How can a small protein cover an oily patch ringed by charged side chains and loop backbone without leaving those polar groups unsatisfied? That is the problem at this largely helical site on a bacterial DNA replication/recombination mediator RecO N-terminal domain-containing protein. All structures and binding effects described here are computed predictions, not measurements.

Target sequence: MKKDTTQTDALVLRSYPSGENDCIYRLLTPNLGKISAIAKGVKRSKRRFSSFPEPFDIGQAELQQGRGELYLFNGFVPKRTMIRLRESLSLFSTSCVLCEAFDALSQEDSLENAEALYLTAVDGLQALSDHSSTPDFIYRAAAHALRRLLRLHGFLEERRDTSTLTLQEEWEWVLSRVEAVIERPLKTRLYS

Starting 63-residue minibinder: MTRKELVEFLTKEIKKYTSSLAKEIIELIDKEENKKYIKSLGITFYWLMGDDEILEKIIELVK

Here is the predicted structure of the unmutated complex.
Amino acid sequence: MKKDTTQTDALVLRSYPSGENDCIYRLLTPNLGKISAIAKGVKRSKRRFSSFPEPFDIGQAELQQGRGELYLFNGFVPKRTMIRLRESLSLFSTSCVLCEAFDALSQEDSLENAEALYLTAVDGLQALSDHSSTPDFIYRAAAHALRRLLRLHGFLEERRDTSTLTLQEEWEWVLSRVEAVIERPLKTRLYS
Amino acid sequence: MTRKELVEFLTKEIKKYTSSLAKEIIELIDKEENKKYIKSLGITFYWLMGDDEILEKIIELVK
């Protein structure tokens, strides 16, 4: 049995330039886990994509397995562009932190918990978008997503009672837990 | 570097990009209440663009 291409739902976590015309995308997928895929000529041609994929984009990815660890990224049909996540600093920063955390904590090419990780990230971003006018709920929804991420990887076994913390304190606590696991500061964390 | 100088510098550098992310970050920076976050916004932008070499230079600049 031969397999030329694969279609999968995907969340765009991050992108990297690759040479003059290409981009490497980090995608979170329910079927393939977190993968890296190269889009050849994406900066010069708009015919292969209906739009250039950007962080927070959720859609259908057309992939072809290459020789190494990189997939060929042949097409992307956006289903959700999450435009509201860019409307305010708190939404934008929180969304970037989620993408960074899922990227840092998800093992590339691992199928372990792949669907749950994908749904957790997508549901987190969707909740931020749905509640964009209520700042307190933004941090609560984002903290919920990161706690689920930590639990899925076995780094948070029991829900700590944080009922005495303010929402900002709870957000800062969960971020410090993520930073402890990845052993570095988050780069997208907001500070003044 | 003063905050005003850093805002002016990063705004100029980010405007060199034509992506929608660059335009949206400039709009966030243009709001006075957000300017106190200019260091972290600069780092976030270059993390998103995937320019790790430039990102490390920006991190050193804003320390």

Each round mutates the incumbent, the best binder so far.

In round 1, what does L28E/Y37W do? Binder Leu28 grazes target Leu89, while Tyr37, in a binder loop, rests against target Leu89, Leu190 and Tyr191.

Result: Predicted binding is weaker. Trp37 misses Leu190, Glu28 has no lasting partner, and binder Leu41 leaves Leu89, suggesting poorer hydrophobic coverage.

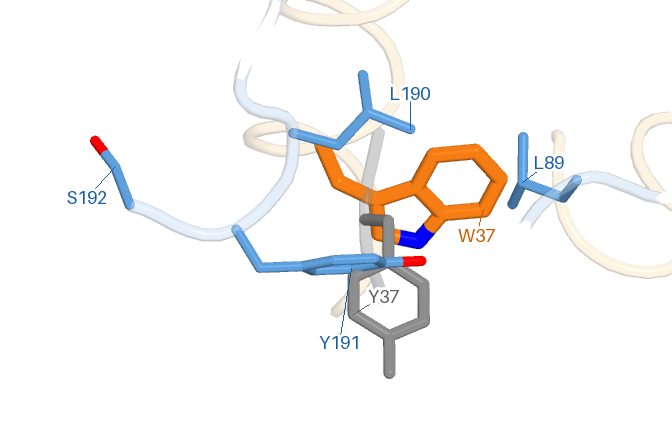
Y37W beside target Leu89, Leu190 and Tyr191, with the old side chain gray, the new orange and target residues blue. Each close-up shows one of several predicted models, with close polar atoms joined by dashes; the text follows the consensus of the predictions, so the two can differ.

How does K36W/L41N fare in round 2? The binder's loop residue Lys36 brushes target Tyr191, and Leu41, in its third helix, meets target Leu89.

Result: Predicted affinity is far lower. The binder cannot be placed reliably, so the cost of making Leu41 polar is only a possible explanation.

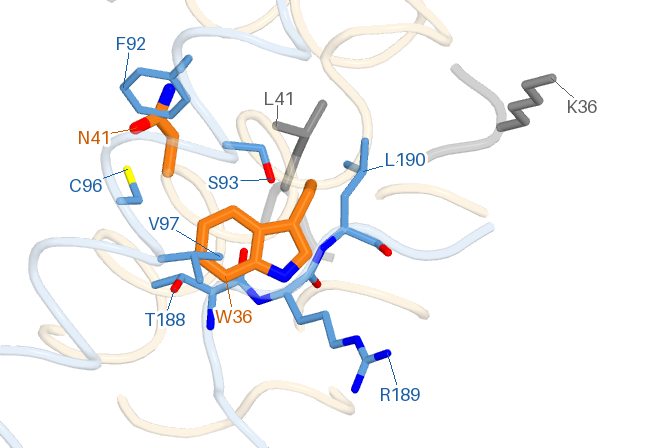
K36W/L41N laid onto the incumbent's pose, near target Phe92, Ser93 and Leu190.

What about E24D/D52A in round 3? Neither acid, in binder helices 2 and 4 respectively, touches the target consistently.

Result: The variant is predicted to bind worse. It shifts, Asp24 forms a salt bridge with target Arg86, and binder Ser19 and Ser20 gain hydrogen bonds. These gains do not explain the decline.

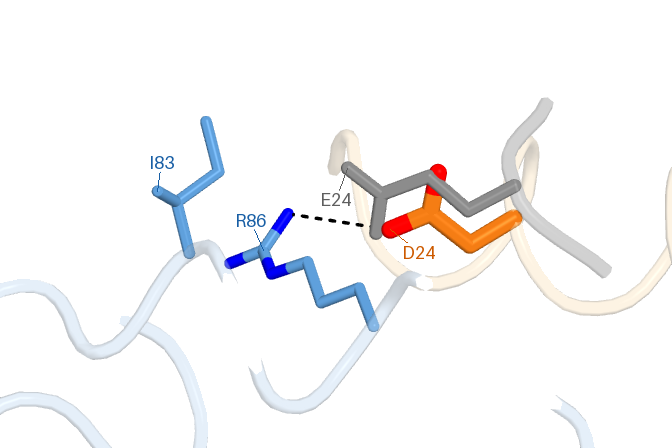
E24D with target Ile83 and Arg86.

What follows from E32S/S40Q in round 4? Binder Glu32 is an unengaged loop residue; Ser40, in helix 3, touches target Leu190 and hydrogen-bonds to the backbone of target Tyr191.

Result: Predicted binding is much weaker. Ser32 stays unengaged, and Gln40 keeps Leu190 but loses the hydrogen bond, perhaps because it is too long.

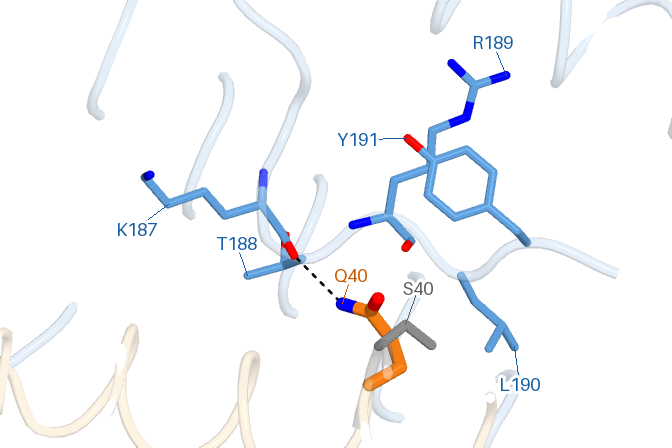
S40Q beside the target loop from Lys187 to Tyr191.

How does N34D/Y37E affect the binder's loop in round 5? Asn34 has no regular partner, whereas Tyr37 covers target Leu89, Leu190 and Tyr191.

Result: The pair is computed to be highly unfavorable. Asp34 finds no partner and Glu37 only skims those residues. Despite new contacts elsewhere, a carboxylate probably cannot replace an aromatic ring against leucines.

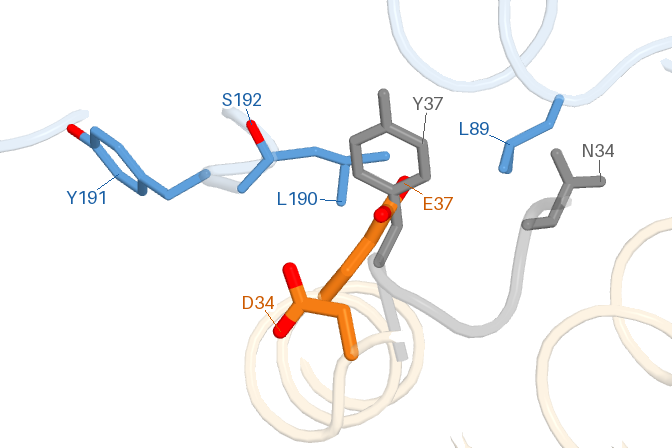
N34D/Y37E with target Leu89, Leu190 and Tyr191.

What happens with L21N/N34I in round 6? Leu21, in binder helix 2, leans on target Phe92; binder Asn34 is unengaged.

Result: Predicted affinity is much lower. Neither new residue holds a contact. Binder Thr18 takes over at Phe92, plausibly a poor substitute for the larger, oilier leucine.

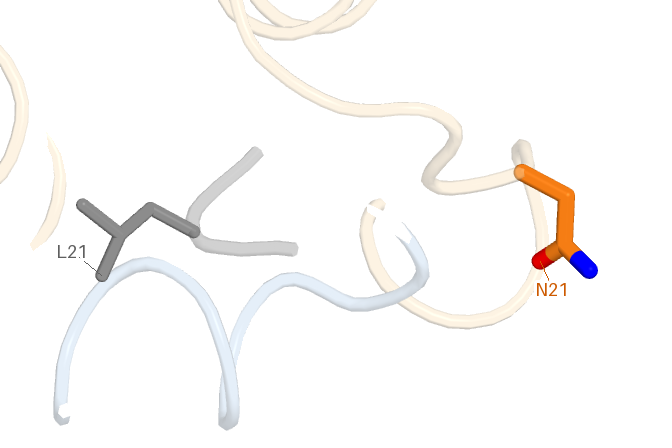
L21N, with the old binder laid onto the new pose and no target residue close enough to draw.

What does Y37K/W47R bring in round 7? Binder Tyr37 lies over target Leu89, Leu190 and Tyr191. Trp47, in binder helix 3, contacts target Arg14, Glu100, Lys187 and Thr188, with a backbone hydrogen bond to Arg14.

Result: The change is predicted to be severely damaging. In a different pose, Lys37 disengages and Arg47 retains only Lys187 and Thr188. Flexible cations seem unable to supply the broad surfaces of the rings.

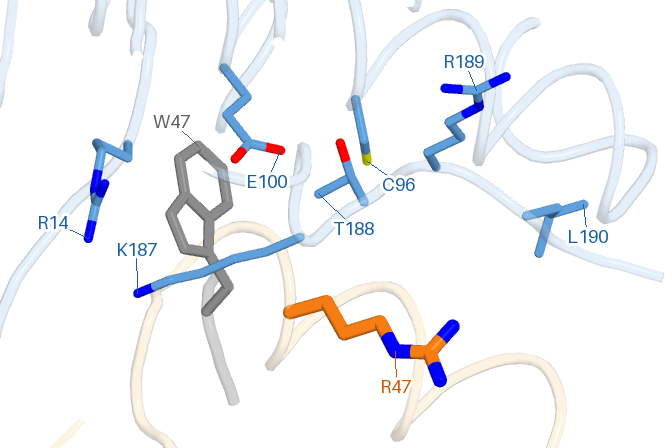
W47R among target Arg14, Glu100, Lys187 and Thr188.

And S40E/W47R in round 8? Binder Ser40 bonds to target Tyr191's backbone, while binder Trp47 spans target Arg14, Glu100, Lys187 and Thr188.

Result: This design is predicted to bind far worse. No dependable pose emerges, so contacts cannot explain why.

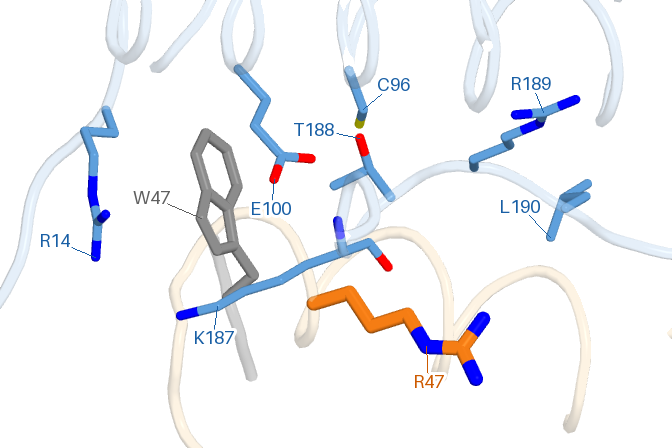
W47R with target Arg14, Cys96, Glu100 and Lys187.

Where does K36S/S40E lead in round 9? Binder Lys36 skims target Tyr191, and binder Ser40 engages target Leu190 and Tyr191.

Result: Predicted binding is far weaker. Ser36 loses touch, yet Glu40 meets both target residues and preserves the backbone hydrogen bond. Partly burying a charge may outweigh that bond.

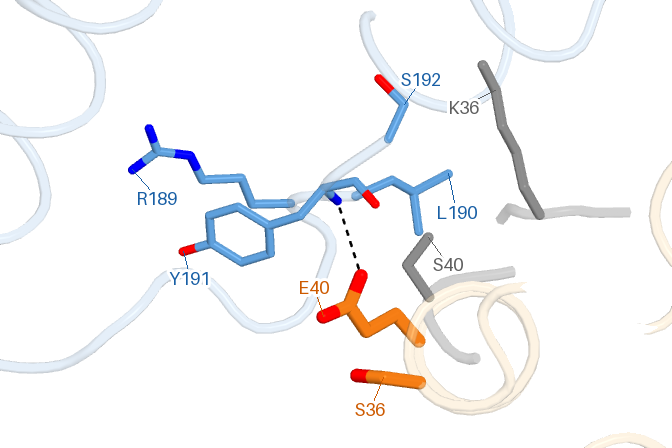
K36S/S40E beside target Arg189, Leu190 and Tyr191.

How does Y37W/M49I perform in round 10? Binder Tyr37 sits against target Leu89, Leu190 and Tyr191; Met49, in binder helix 3, just reaches target Ser15.

Result: The mutations are computed to be strongly unfavorable. Trp37 trades Tyr191 for target Ser192, and Ile49 meets target Pro55. As in round 1, the larger ring may fit less well.

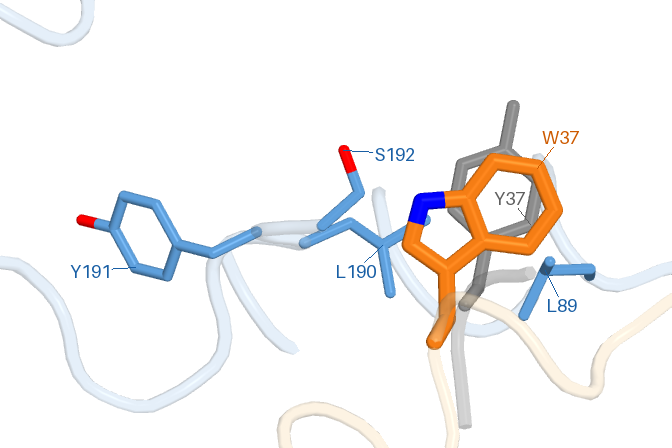
Y37W with target Leu89, Leu190, Tyr191 and Ser192.

What comes of E24D/N34F in round 11? Neither binder Glu24 nor Asn34 has a persistent target contact.

Result: Predicted affinity is lower. The binder shifts, pairing Asp24 with target Arg86 and setting Phe34 against target Leu89. Again, added contacts leave the loss unexplained.

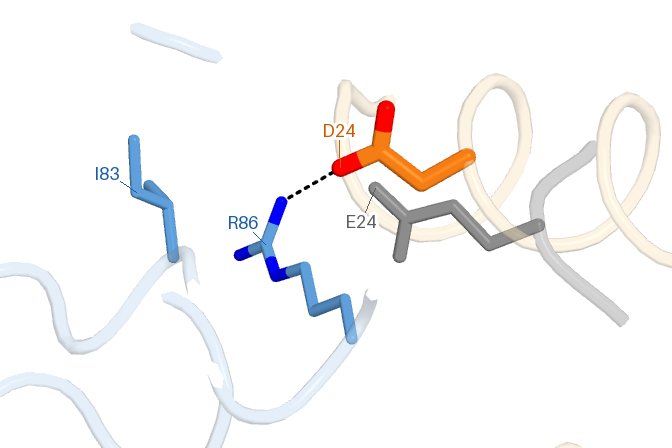
E24D near target Ile83 and Arg86.

Does K36M/E56D matter in round 12? Binder Lys36 lightly touches target Tyr191, and Glu56, in binder helix 4, has no stable partner.

Result: Predicted binding is much weaker. Met36 still grazes Tyr191 and Asp56 remains unengaged, so the contacts offer no reason.

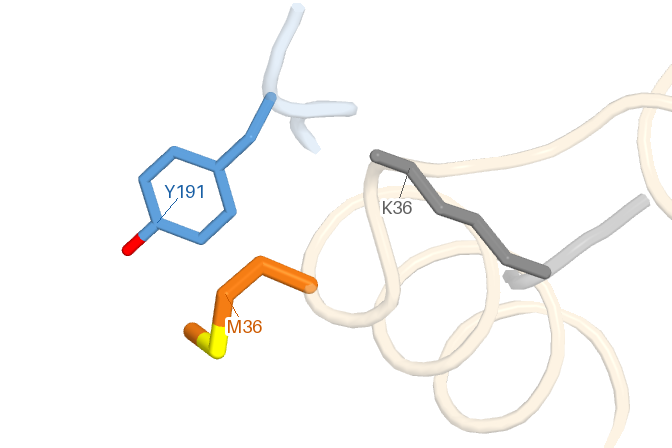
K36M near target Tyr191, with the old binder laid onto the new pose.

What is the effect of S40A/E56F in round 13? Binder Ser40 touches target Leu190 and bonds to target Tyr191's backbone; binder Glu56 is unengaged.

Result: The variant is predicted to bind much worse. The pose shifts, Phe56 finds no partner, and Ala40 keeps only Leu190. Losing the hydroxyl may leave target backbone unsatisfied.

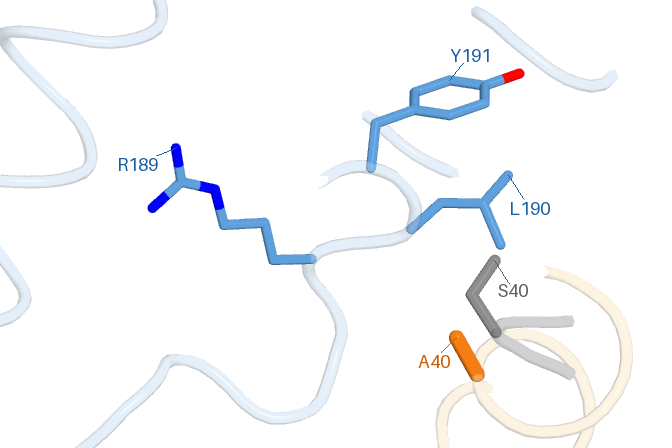
S40A with target Arg189, Leu190 and Tyr191.

How about L21V/L28I in round 14? Along binder helix 2, Leu21 contacts target Phe92 and Leu28 brushes target Leu89.

Result: These swaps are predicted to be very damaging. Val21 moves to target Arg86, Ser88 and Leu89, while Ile28 disengages. Valine may lack reach, and both beta-branched residues generally suit helices less than leucine does.

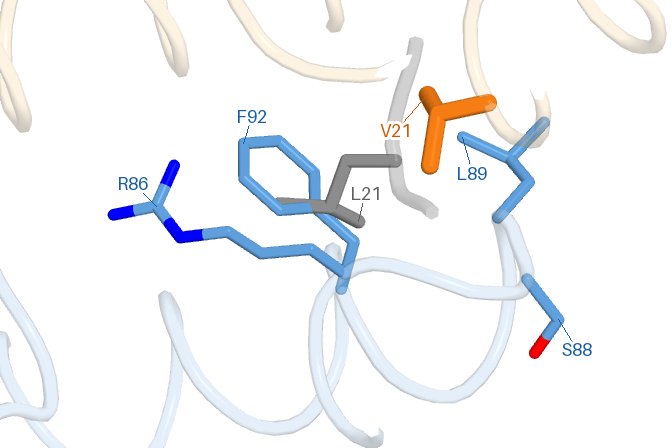
L21V near target Arg86, Ser88, Leu89 and Phe92, with the old binder laid onto the new pose.

What does S40N/G50S do in round 15? Binder Ser40 engages target Leu190 and Tyr191's backbone; Gly50, in the loop after binder helix 3, skims target Ser15, Tyr16 and Pro17.

Result: Predicted binding is stronger, and this variant replaces the starting design as the incumbent. Asn40 keeps Leu190 and hydrogen-bonds to the backbone of target Thr188 and Arg189, while Ser50 makes a backbone hydrogen bond to target Arg14. The pose shifts: binder Ser20 and Leu21 bond to target Glu54 and binder Leu41 reaches target Phe92, although binder Tyr37, Thr44 and Trp47 lose target Tyr191, Thr188 and Lys187, respectively. A short, neutral amide plausibly suits the target loop, but neither mutation can be credited alone.

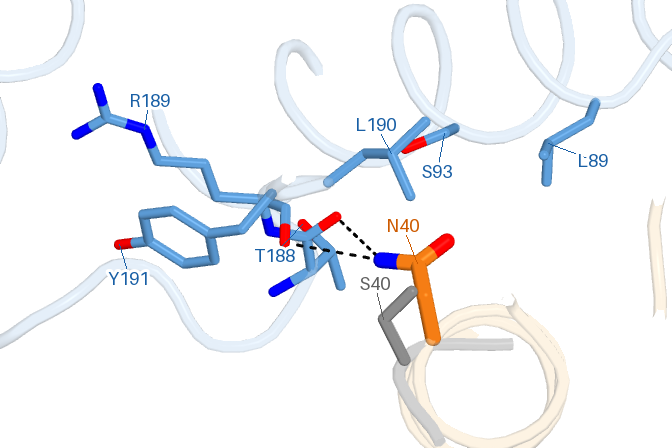
S40N among target Ser93, Thr188, Arg189 and Leu190.

How does L21K/E24S fare in round 16? Binder Leu21 now lies against target Pro55 and Arg86, with a backbone hydrogen bond to target Glu54. Binder Glu24 forms a salt bridge with Arg86.

Result: Predicted affinity is far lower, and the incumbent stays. No trustworthy pose is found, but placing a cation beside Arg86 while removing its acidic partner could create repulsion.

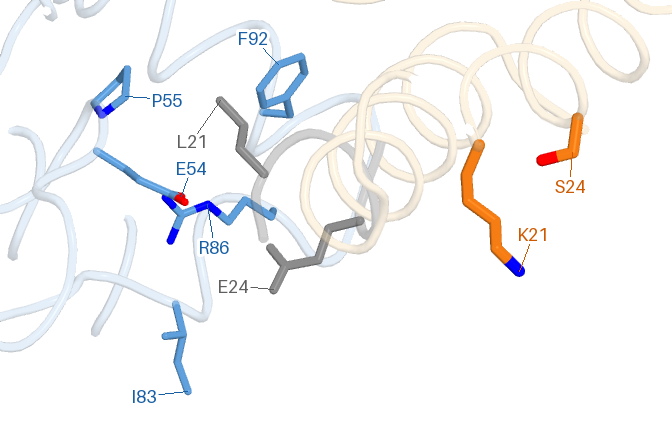
L21K/E24S laid onto the incumbent's pose, near target Glu54, Pro55 and Arg86.

What happens with L21M/T44S in round 17? Binder Leu21 engages target Glu54, Pro55 and Arg86; Thr44, in binder helix 3, rests on target Phe92 and Cys96.

Result: The pair is predicted to be advantageous and is kept. Met21 preserves the leucine's contacts and adds target Phe56. Ser44 retains Phe92 and Cys96 and gains target Thr188, though binder Trp47 leaves Cys96. Methionine's flexible reach and serine's smaller size may allow a closer fit; their contributions cannot be separated.

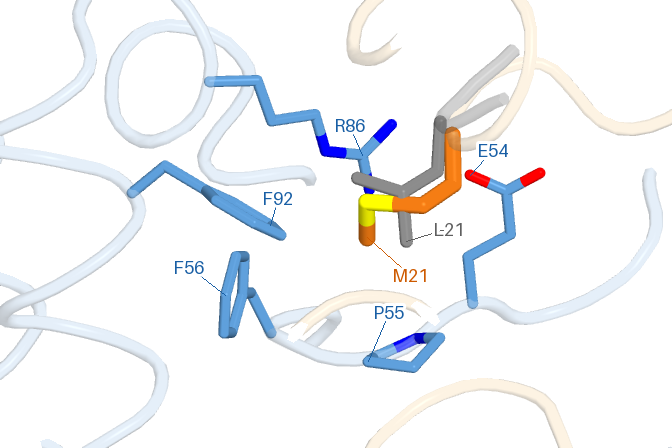
L21M among target Glu54, Pro55, Phe56 and Arg86.

The best design overall carries L21M/S40N/T44S/G50S. It is predicted to bind far better than the starting design, with a confidently modelled interface.

Final sequence: MTRKELVEFLTKEIKKYTSSMAKEIIELIDKEENKKYIKNLGISFYWLMSDDEILEKIIELVK

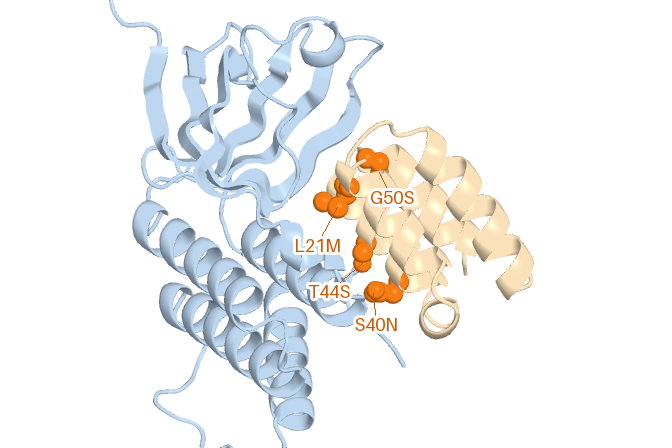
The final complex, with the target pale blue, the binder pale orange and side chains that differ from the start as orange spheres.

What does this target want from a binder? The predictions favor a hydrophobic center: binder Met21, Ile25, Leu28, Leu41 and Leu48 together cover target Pro55, Phe56, Leu89, Phe92 and Cys96, with a small residue at binder position 44. They also favor keeping binder Tyr37 against target Leu89 and Leu190, and binder Trp47 among target Arg14, Glu100 and Thr188.

At the rim, they favor short, neutral hydrogen bonders, with binder Asn40 at the backbone of target Thr188 and Arg189 and binder Ser50 beside target Arg14. Binder Glu24, Asp52 and Glu56 pair with target Arg86, Arg14 and Lys187, respectively.

Because mutations come in pairs, individual warnings are inferences. On the binder, the predictions disfavor replacing Tyr37 or Trp47, putting asparagine, lysine or valine at 21, making 41 polar, and using glutamine, glutamate or alanine at 40. Extra contacts alone do not ensure stronger predicted binding.